The target is a DUF2835 domain-containing protein from a Gammaproteobacteria bacterium.

Target sequence: MTRIRFSLSLPAETYRRYYQGQVNMVQVKSLDGQRLRFPASILRPYLSHTGVSGLFELEFDENQRFVSLKRLASA

Starting nanobody, numbered sequentially along the chain: QVQLQESGGGLVQPGGSLRLSCAASGFSLSLIDMRWYRQAPGEEREFVAFISWDGGSTNYADSVKGRFTISRDNGKNTLYLQMNSLKPEDTAVYFCVAERMIGGPSWGQGTQVTVSS

Here is the predicted structure of the unmutated complex.
């Protein structure tokens, strides 16, 4: 199991314009400097009228398969 | 231990067809965008085809559009390139590329395609 943390702050307009599509990808740098790339759709449970923001943690299994995305703290 | 292995290359006459495969091991292709690139001798690598993680979006270089078809089978952890109406200018080493979720893209070792009369 691998866990990697990142911060994200996407205003609602930015999310609607660039990340609403099923195939659209989010690219961010983790707190420890790694490039992360994942479908924007996994952020949808955290979408509000103001957008998506907070401190998040991605979890992967031993085959680098996505297990979960959790918000650890709100913005 | 993350690997992409291409296969299906070979020698073919102009107008012929080949189907390339790219098998992933050590990681899952789910949630990962995939691409094919090619490189002819003495040239830089060039984009050939793209397929999104869910298969819903594809894109092709103008030079291959209408002749090549990219596809994926996530159950077999494999990417494909069907190449039809092959021309001498398609001669190159073909690489698959996985846009992994962590750490950037991974490249395969390549498979040679030679189109010659």
């Amino acid at each position: 199991m691998t866990r990697i943390r990142f911060s994200l702050s996407l205003p609602a307009e930015t999310y609607r314009r660039y990340y609403q599509g099923q195939v659209n990808m989010v690219q961010v740098k983790s707190l420890d400097g790694q490039r992360l790339r994942f479908p924007a759709s996994i952020l949808r449970p955290y979408l509000s009228h103001t957008g998506v923001s907070g401190l998040f943690e991605l979890e992967f299994d031993e085959n680098q398969r996505f297990v979960s995305l959790k918000r650890l703290a709100s913005a | 231990q993350v690997q992409l292995q291409e296969s299906g290359g070979g020698l073919v006459q102009p107008g012929g067809s080949l189907r390339l495969s790219c098998a992933a091991s050590g990681f899952s292709l789910s949630l990962i965008d995939m691409r094919w690139y090619r490189q002819a001798p003495g040239e830089e690598r060039e984009f050939v085809a793209f397929i999104s993680w869910d298969g819903g979006s594809t894109n092709y270089a103008d030079s291959v559009k209408g002749r090549f078809t990219i596809s994926r089978d996530n159950g077999k952890n494999t990417l494909y390139l069907q190449m039809n109406s092959l021309k001498p200018e398609d001669t190159a080493v073909y690489f698959c590329v996985a846009e992994r979720m962590i750490g950037g893209p991974s490249w395969g070792q390549g498979t040679q395609v030679t189109v010659s009369s």

All structures and binding outcomes here are computed predictions, with no measurements behind them.

The first trial makes G56S in the binder's CDR2, where glycine has no stable contact with the target. The calculations indicate that the mutation favors complex formation. Serine only grazes target V23, so the benefit may come partly from a less flexible loop. G56S is carried into the parent, the best design so far.

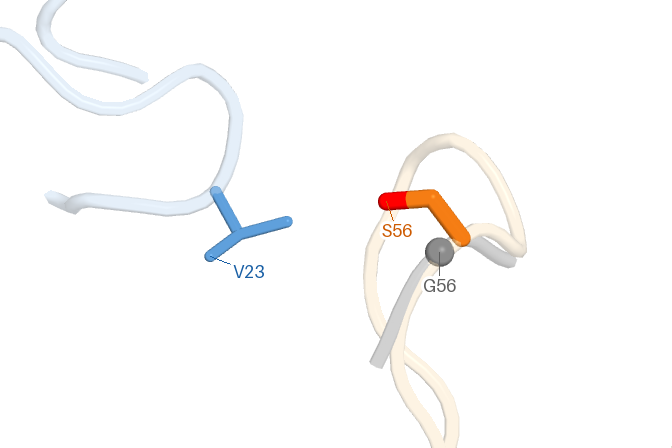
G56S near target V23, with the old residue in gray, the new one in orange and the target in blue. Only one of the repeated predictions is pictured each time, with dashes for its possible hydrogen bonds; only those that persist from model to model count as bonds in the text.

S56Y replaces that serine beside target V23 with tyrosine. Once it is introduced, the predicted interaction weakens. Tyrosine finds no lasting contact, while binder S52 leaves target V23 and binder W53 leaves target Q22. The large ring probably displaces its neighbors.

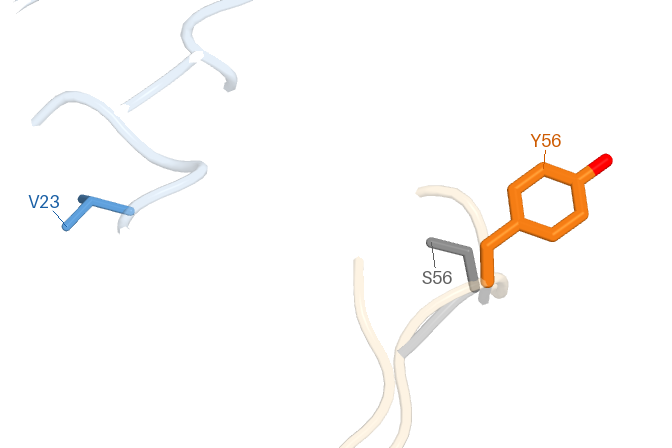
S56Y with target V23.

In CDR3, I102D changes an isoleucine lying against target I4, Q34 and F60. The predicted outcome is a steep decline in binding. No reliable bound arrangement emerges, plausibly because burying a charge against this largely hydrophobic patch is costly.

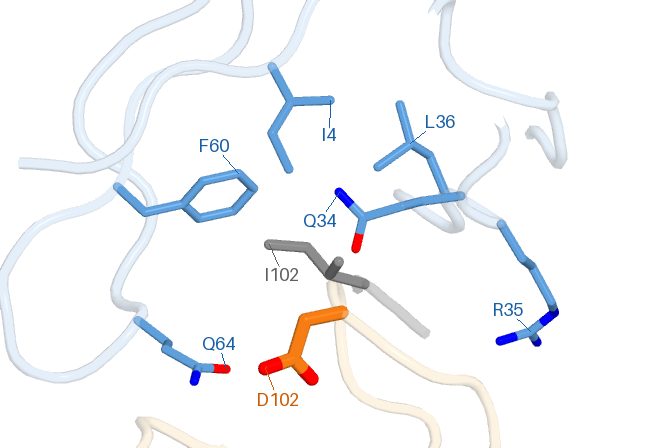
I102D laid onto the parent's pose, with target I4, Q34, L36 and F60.

S28D alters a CDR1 serine that rests on target R65 and forms a backbone hydrogen bond with target N63. With it, the predicted affinity holds about steady. Aspartate gains a salt bridge to R65 but loses the hydrogen bond, and the two may cancel. The parent keeps serine.

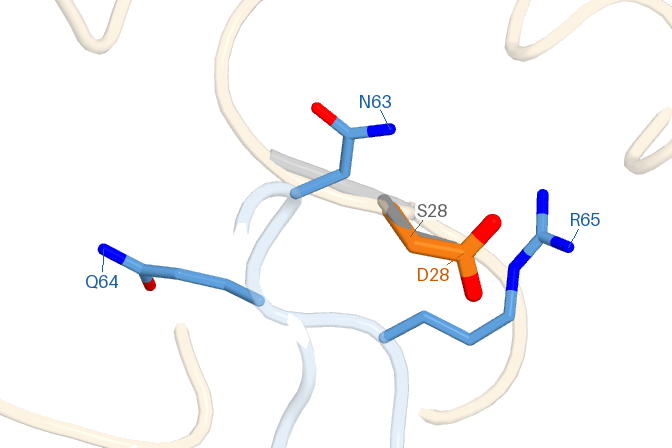
S28D with target N63, Q64 and R65.

W53F shrinks a CDR2 tryptophan that contacts target Q22 and P39 and hydrogen-bonds to the Q22 backbone. The calculations indicate that this strongly disfavors complex formation. Phenylalanine touches target M25 and P39 but loses Q22, and binder S52 loses target V23. Tryptophan's broader ring and its NH donor probably both help seat the loop.

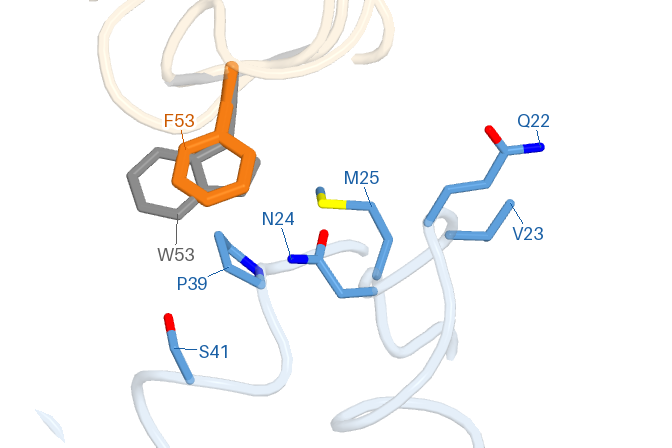
W53F with target Q22, V23, M25 and P39.

The next trial pairs G26E and D33Q in CDR1. G26 brushes target N63 and Q64, while D33 touches target M25 and forms a salt bridge with target R37. Once both are introduced, the predicted interaction weakens sharply. E26 stays peripheral, and Q33 trades the salt bridge for a hydrogen bond to the target V23 backbone. Binder E99 switches from target R35 to R37, suggesting too little negative charge to serve both arginines, though neither mutation is tested alone.

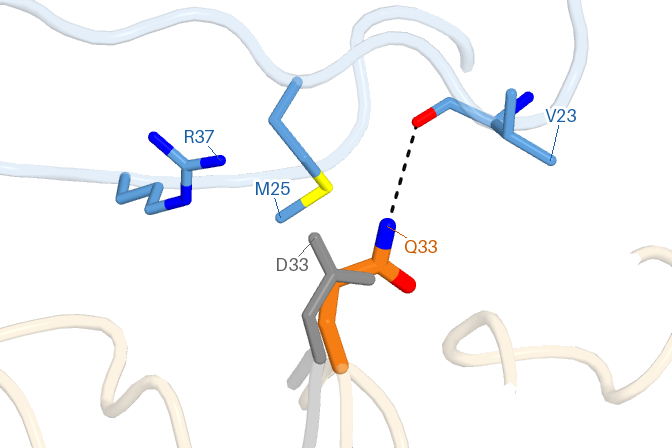
D33Q with target V23, M25 and R37.

P105S replaces a CDR3 proline in faint contact with target R35. The predicted result is a decline in binding. Serine touches just as lightly, but binder G103 loses its backbone hydrogen bond with that arginine. Proline's rigidity likely holds the loop in register.

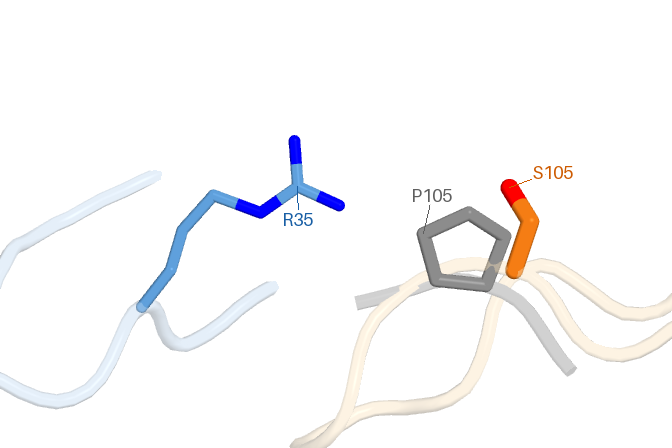
P105S with target R35.

L31F and E99D come together. L31, in CDR1, sits against target P39 and F66, while E99, in CDR3, bridges to target R35 and leans on target R37. With the pair introduced, the predicted affinity rises. F31 also reaches target I42, and D99 forms salt bridges with both arginines. Fuller hydrophobic packing and a better-placed charge could each contribute. Both mutations join the parent.

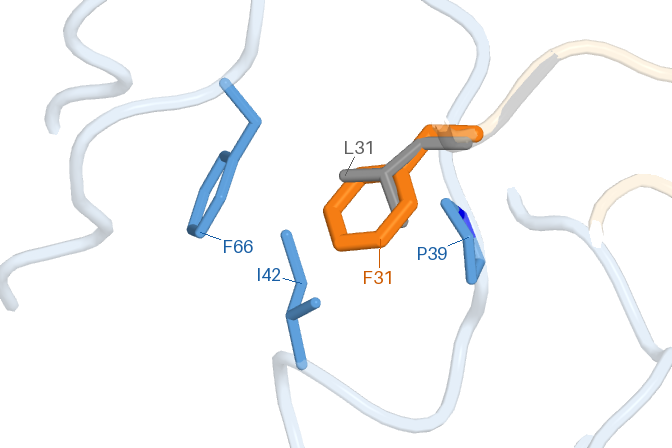
L31F with target P39, I42 and F66.

M101W and G104E both alter CDR3. M101 lies against target F60 and F66 and pairs its backbone with target R37, while G104 skims target R35. The calculations indicate that the combination greatly disfavors complex formation. E104 has no persistent contact. W101 leaves F60 and spreads over target F38, P39 and I42, while binder F31 loses I42 and F66, and binder F27 loses target Q64. Tryptophan may crowd out CDR1, although losing the glycine could also matter.

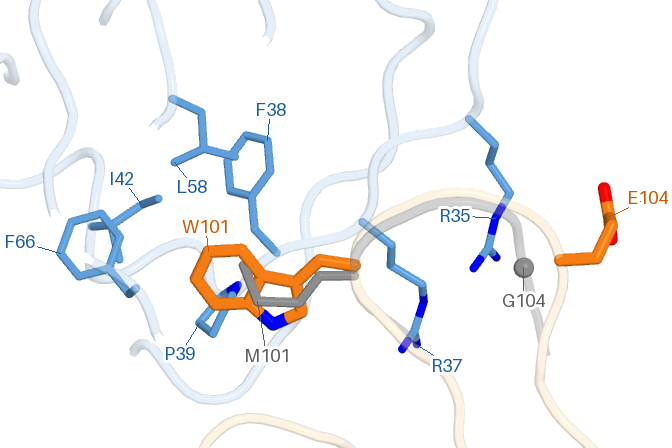
M101W and G104E with target R35, R37, F38, P39, I42 and F66.

S28D is tried on the current parent, where serine still contacts target N63 and R65. Once it is introduced, the predicted interaction weakens. Aspartate bridges to R65 and this time keeps the N63 hydrogen bond, but binder S52 and W53 lose target V23 and Q22, respectively. The local contacts do not explain that distant shift. In neither parent does the added salt bridge bring a predicted gain.

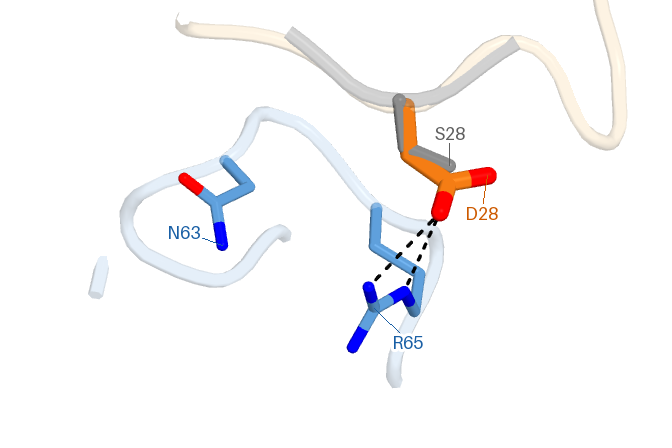
S28D with target N63 and R65.

F27W enlarges a CDR1 ring that rests on target Q64. The predicted outcome is a drop in binding. Tryptophan only brushes target N63 and Q64, and binder M101 loses target F66. The larger ring appears to fit this loop less well.

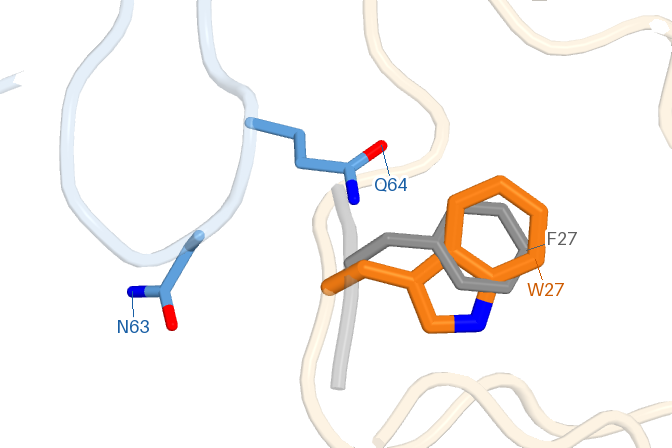
F27W with target N63 and Q64.

G103A adds a methyl group where the CDR3 backbone hydrogen-bonds to the backbone of target R35. With it, the predicted affinity falls steeply. Alanine still hydrogen-bonds to R35, but no longer backbone to backbone. Binder M101 also loses target F60, and binder W53 loses target Q22. The pairing probably needs glycine's small size or conformational freedom.

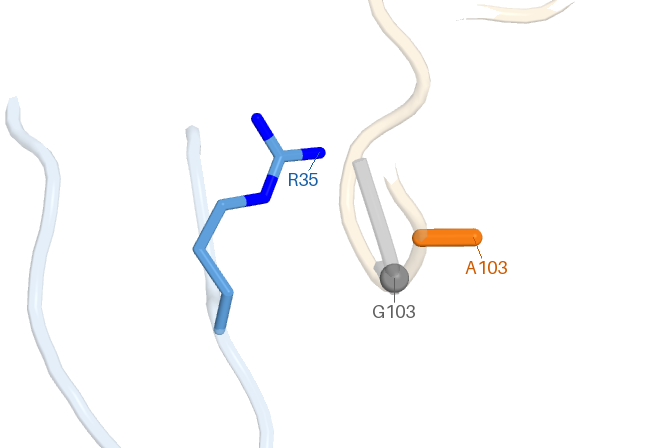
G103A with target R35.

D33E lengthens the CDR1 acid that bridges to target R37. The calculations indicate that the mutation favors complex formation. Glutamate keeps the salt bridge and reaches target M25, while binder W53 trades packing on target Q22 for target V23 and M25. The binder's own R35 is also no longer close to target R37. The extra reach may improve packing and ease that repulsion. D33E enters the parent.

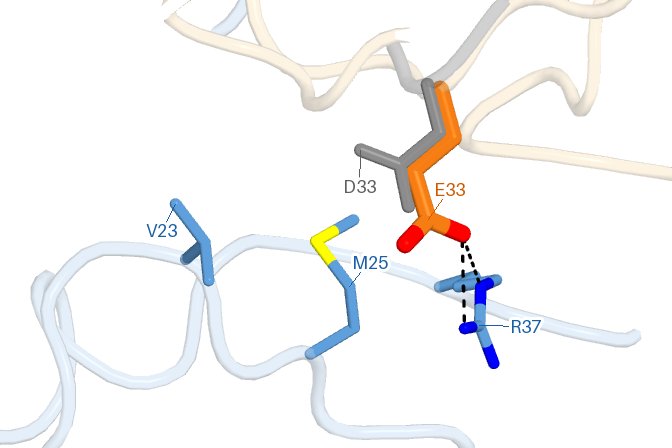
D33E with target V23, M25 and R37.

S28A and F31W are combined in CDR1. S28 contacts target N63 and R65, and F31 lies against target P39, I42 and F66. Once they are introduced, the predicted interaction weakens. A28 keeps the backbone bond to N63 but loses R65. W31 reaches nothing new, and binder M101 loses F66. Lost contact at 28 or crowding at 31 could be responsible.

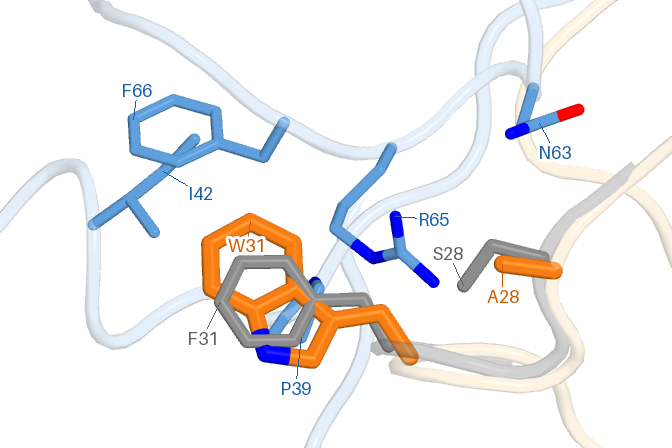
S28A and F31W with target P39, I42, N63, R65 and F66.

M101F puts a ring in place of the methionine touching target F60 and F66. The predicted outcome is a large decline in binding. Phenylalanine keeps F66 and the backbone bond to target R37, but exchanges F60 for target F38. Binder W53 also loses its hydrogen bond to target Q22 and its contact with target V23. Like tryptophan, phenylalanine misses F60, suggesting that this site needs a flexible chain.

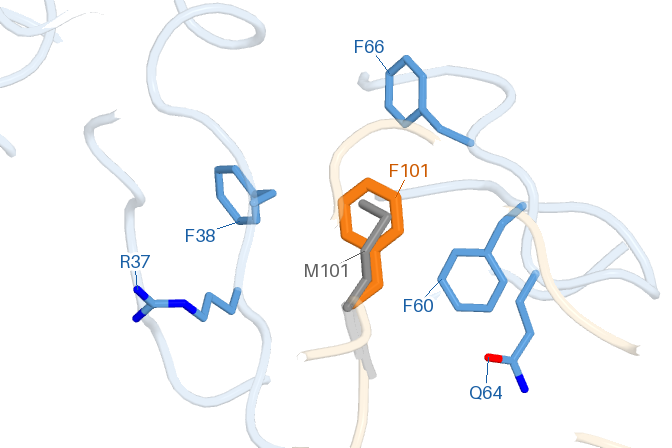
M101F with target R37, F38, F60 and F66.

G26A changes a CDR1 glycine that grazes target E62 and N63. With it, the predicted affinity is essentially unchanged. Alanine makes the same faint contacts, while binder I102 gains target L36 and binder R100 loses a hydrogen bond to target Q64. This edge position seems to tolerate a methyl group without profiting from it, and the parent keeps glycine.

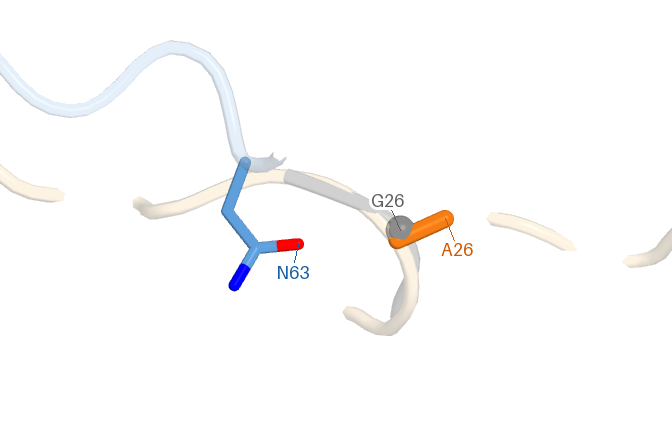
G26A with target N63.

The best design carries L31F, D33E, G56S and E99D, and is predicted to bind far better than the starting nanobody.

Final sequence: QVQLQESGGGLVQPGGSLRLSCAASGFSLSFIEMRWYRQAPGEEREFVAFISWDGSSTNYADSVKGRFTISRDNGKNTLYLQMNSLKPEDTAVYFCVADRMIGGPSWGQGTQVTVSS

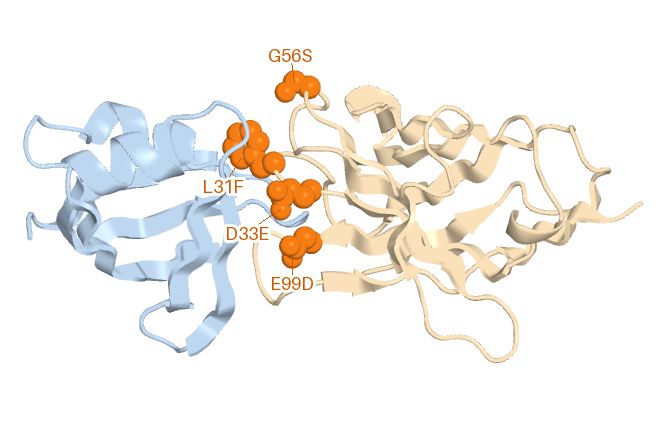
The final complex, with the target in pale blue, the binder in pale orange and the mutated side chains as orange spheres.

Against this target, the predictions favor a CDR3 whose backbone pairs with the strand bearing target R35 and R37, through binder M101 and G103, with P105 apparently holding its shape. They favor hydrophobic side chains matched to their sites: flexible methionine at 101 against target F60 and F66, isoleucine at 102 against target I4 and F60, and phenylalanine at 27 against target Q64. Binder W53 supplies a broad ring and a hydrogen bond to the target Q22 backbone, and a small serine suits position 56.

The predictions also favor acids facing the target's R35 and R37, with glutamate at binder position 33. Aspartate at 99 and phenylalanine at 31, the latter covering target P39, I42 and F66, are supported only as a pair. The changes to avoid are a charge at 102, a side chain at 103, a smaller ring at 53, and added bulk at 27, 56 or 101. An acid at 28 offers no predicted benefit, even though it forms a salt bridge with target R65.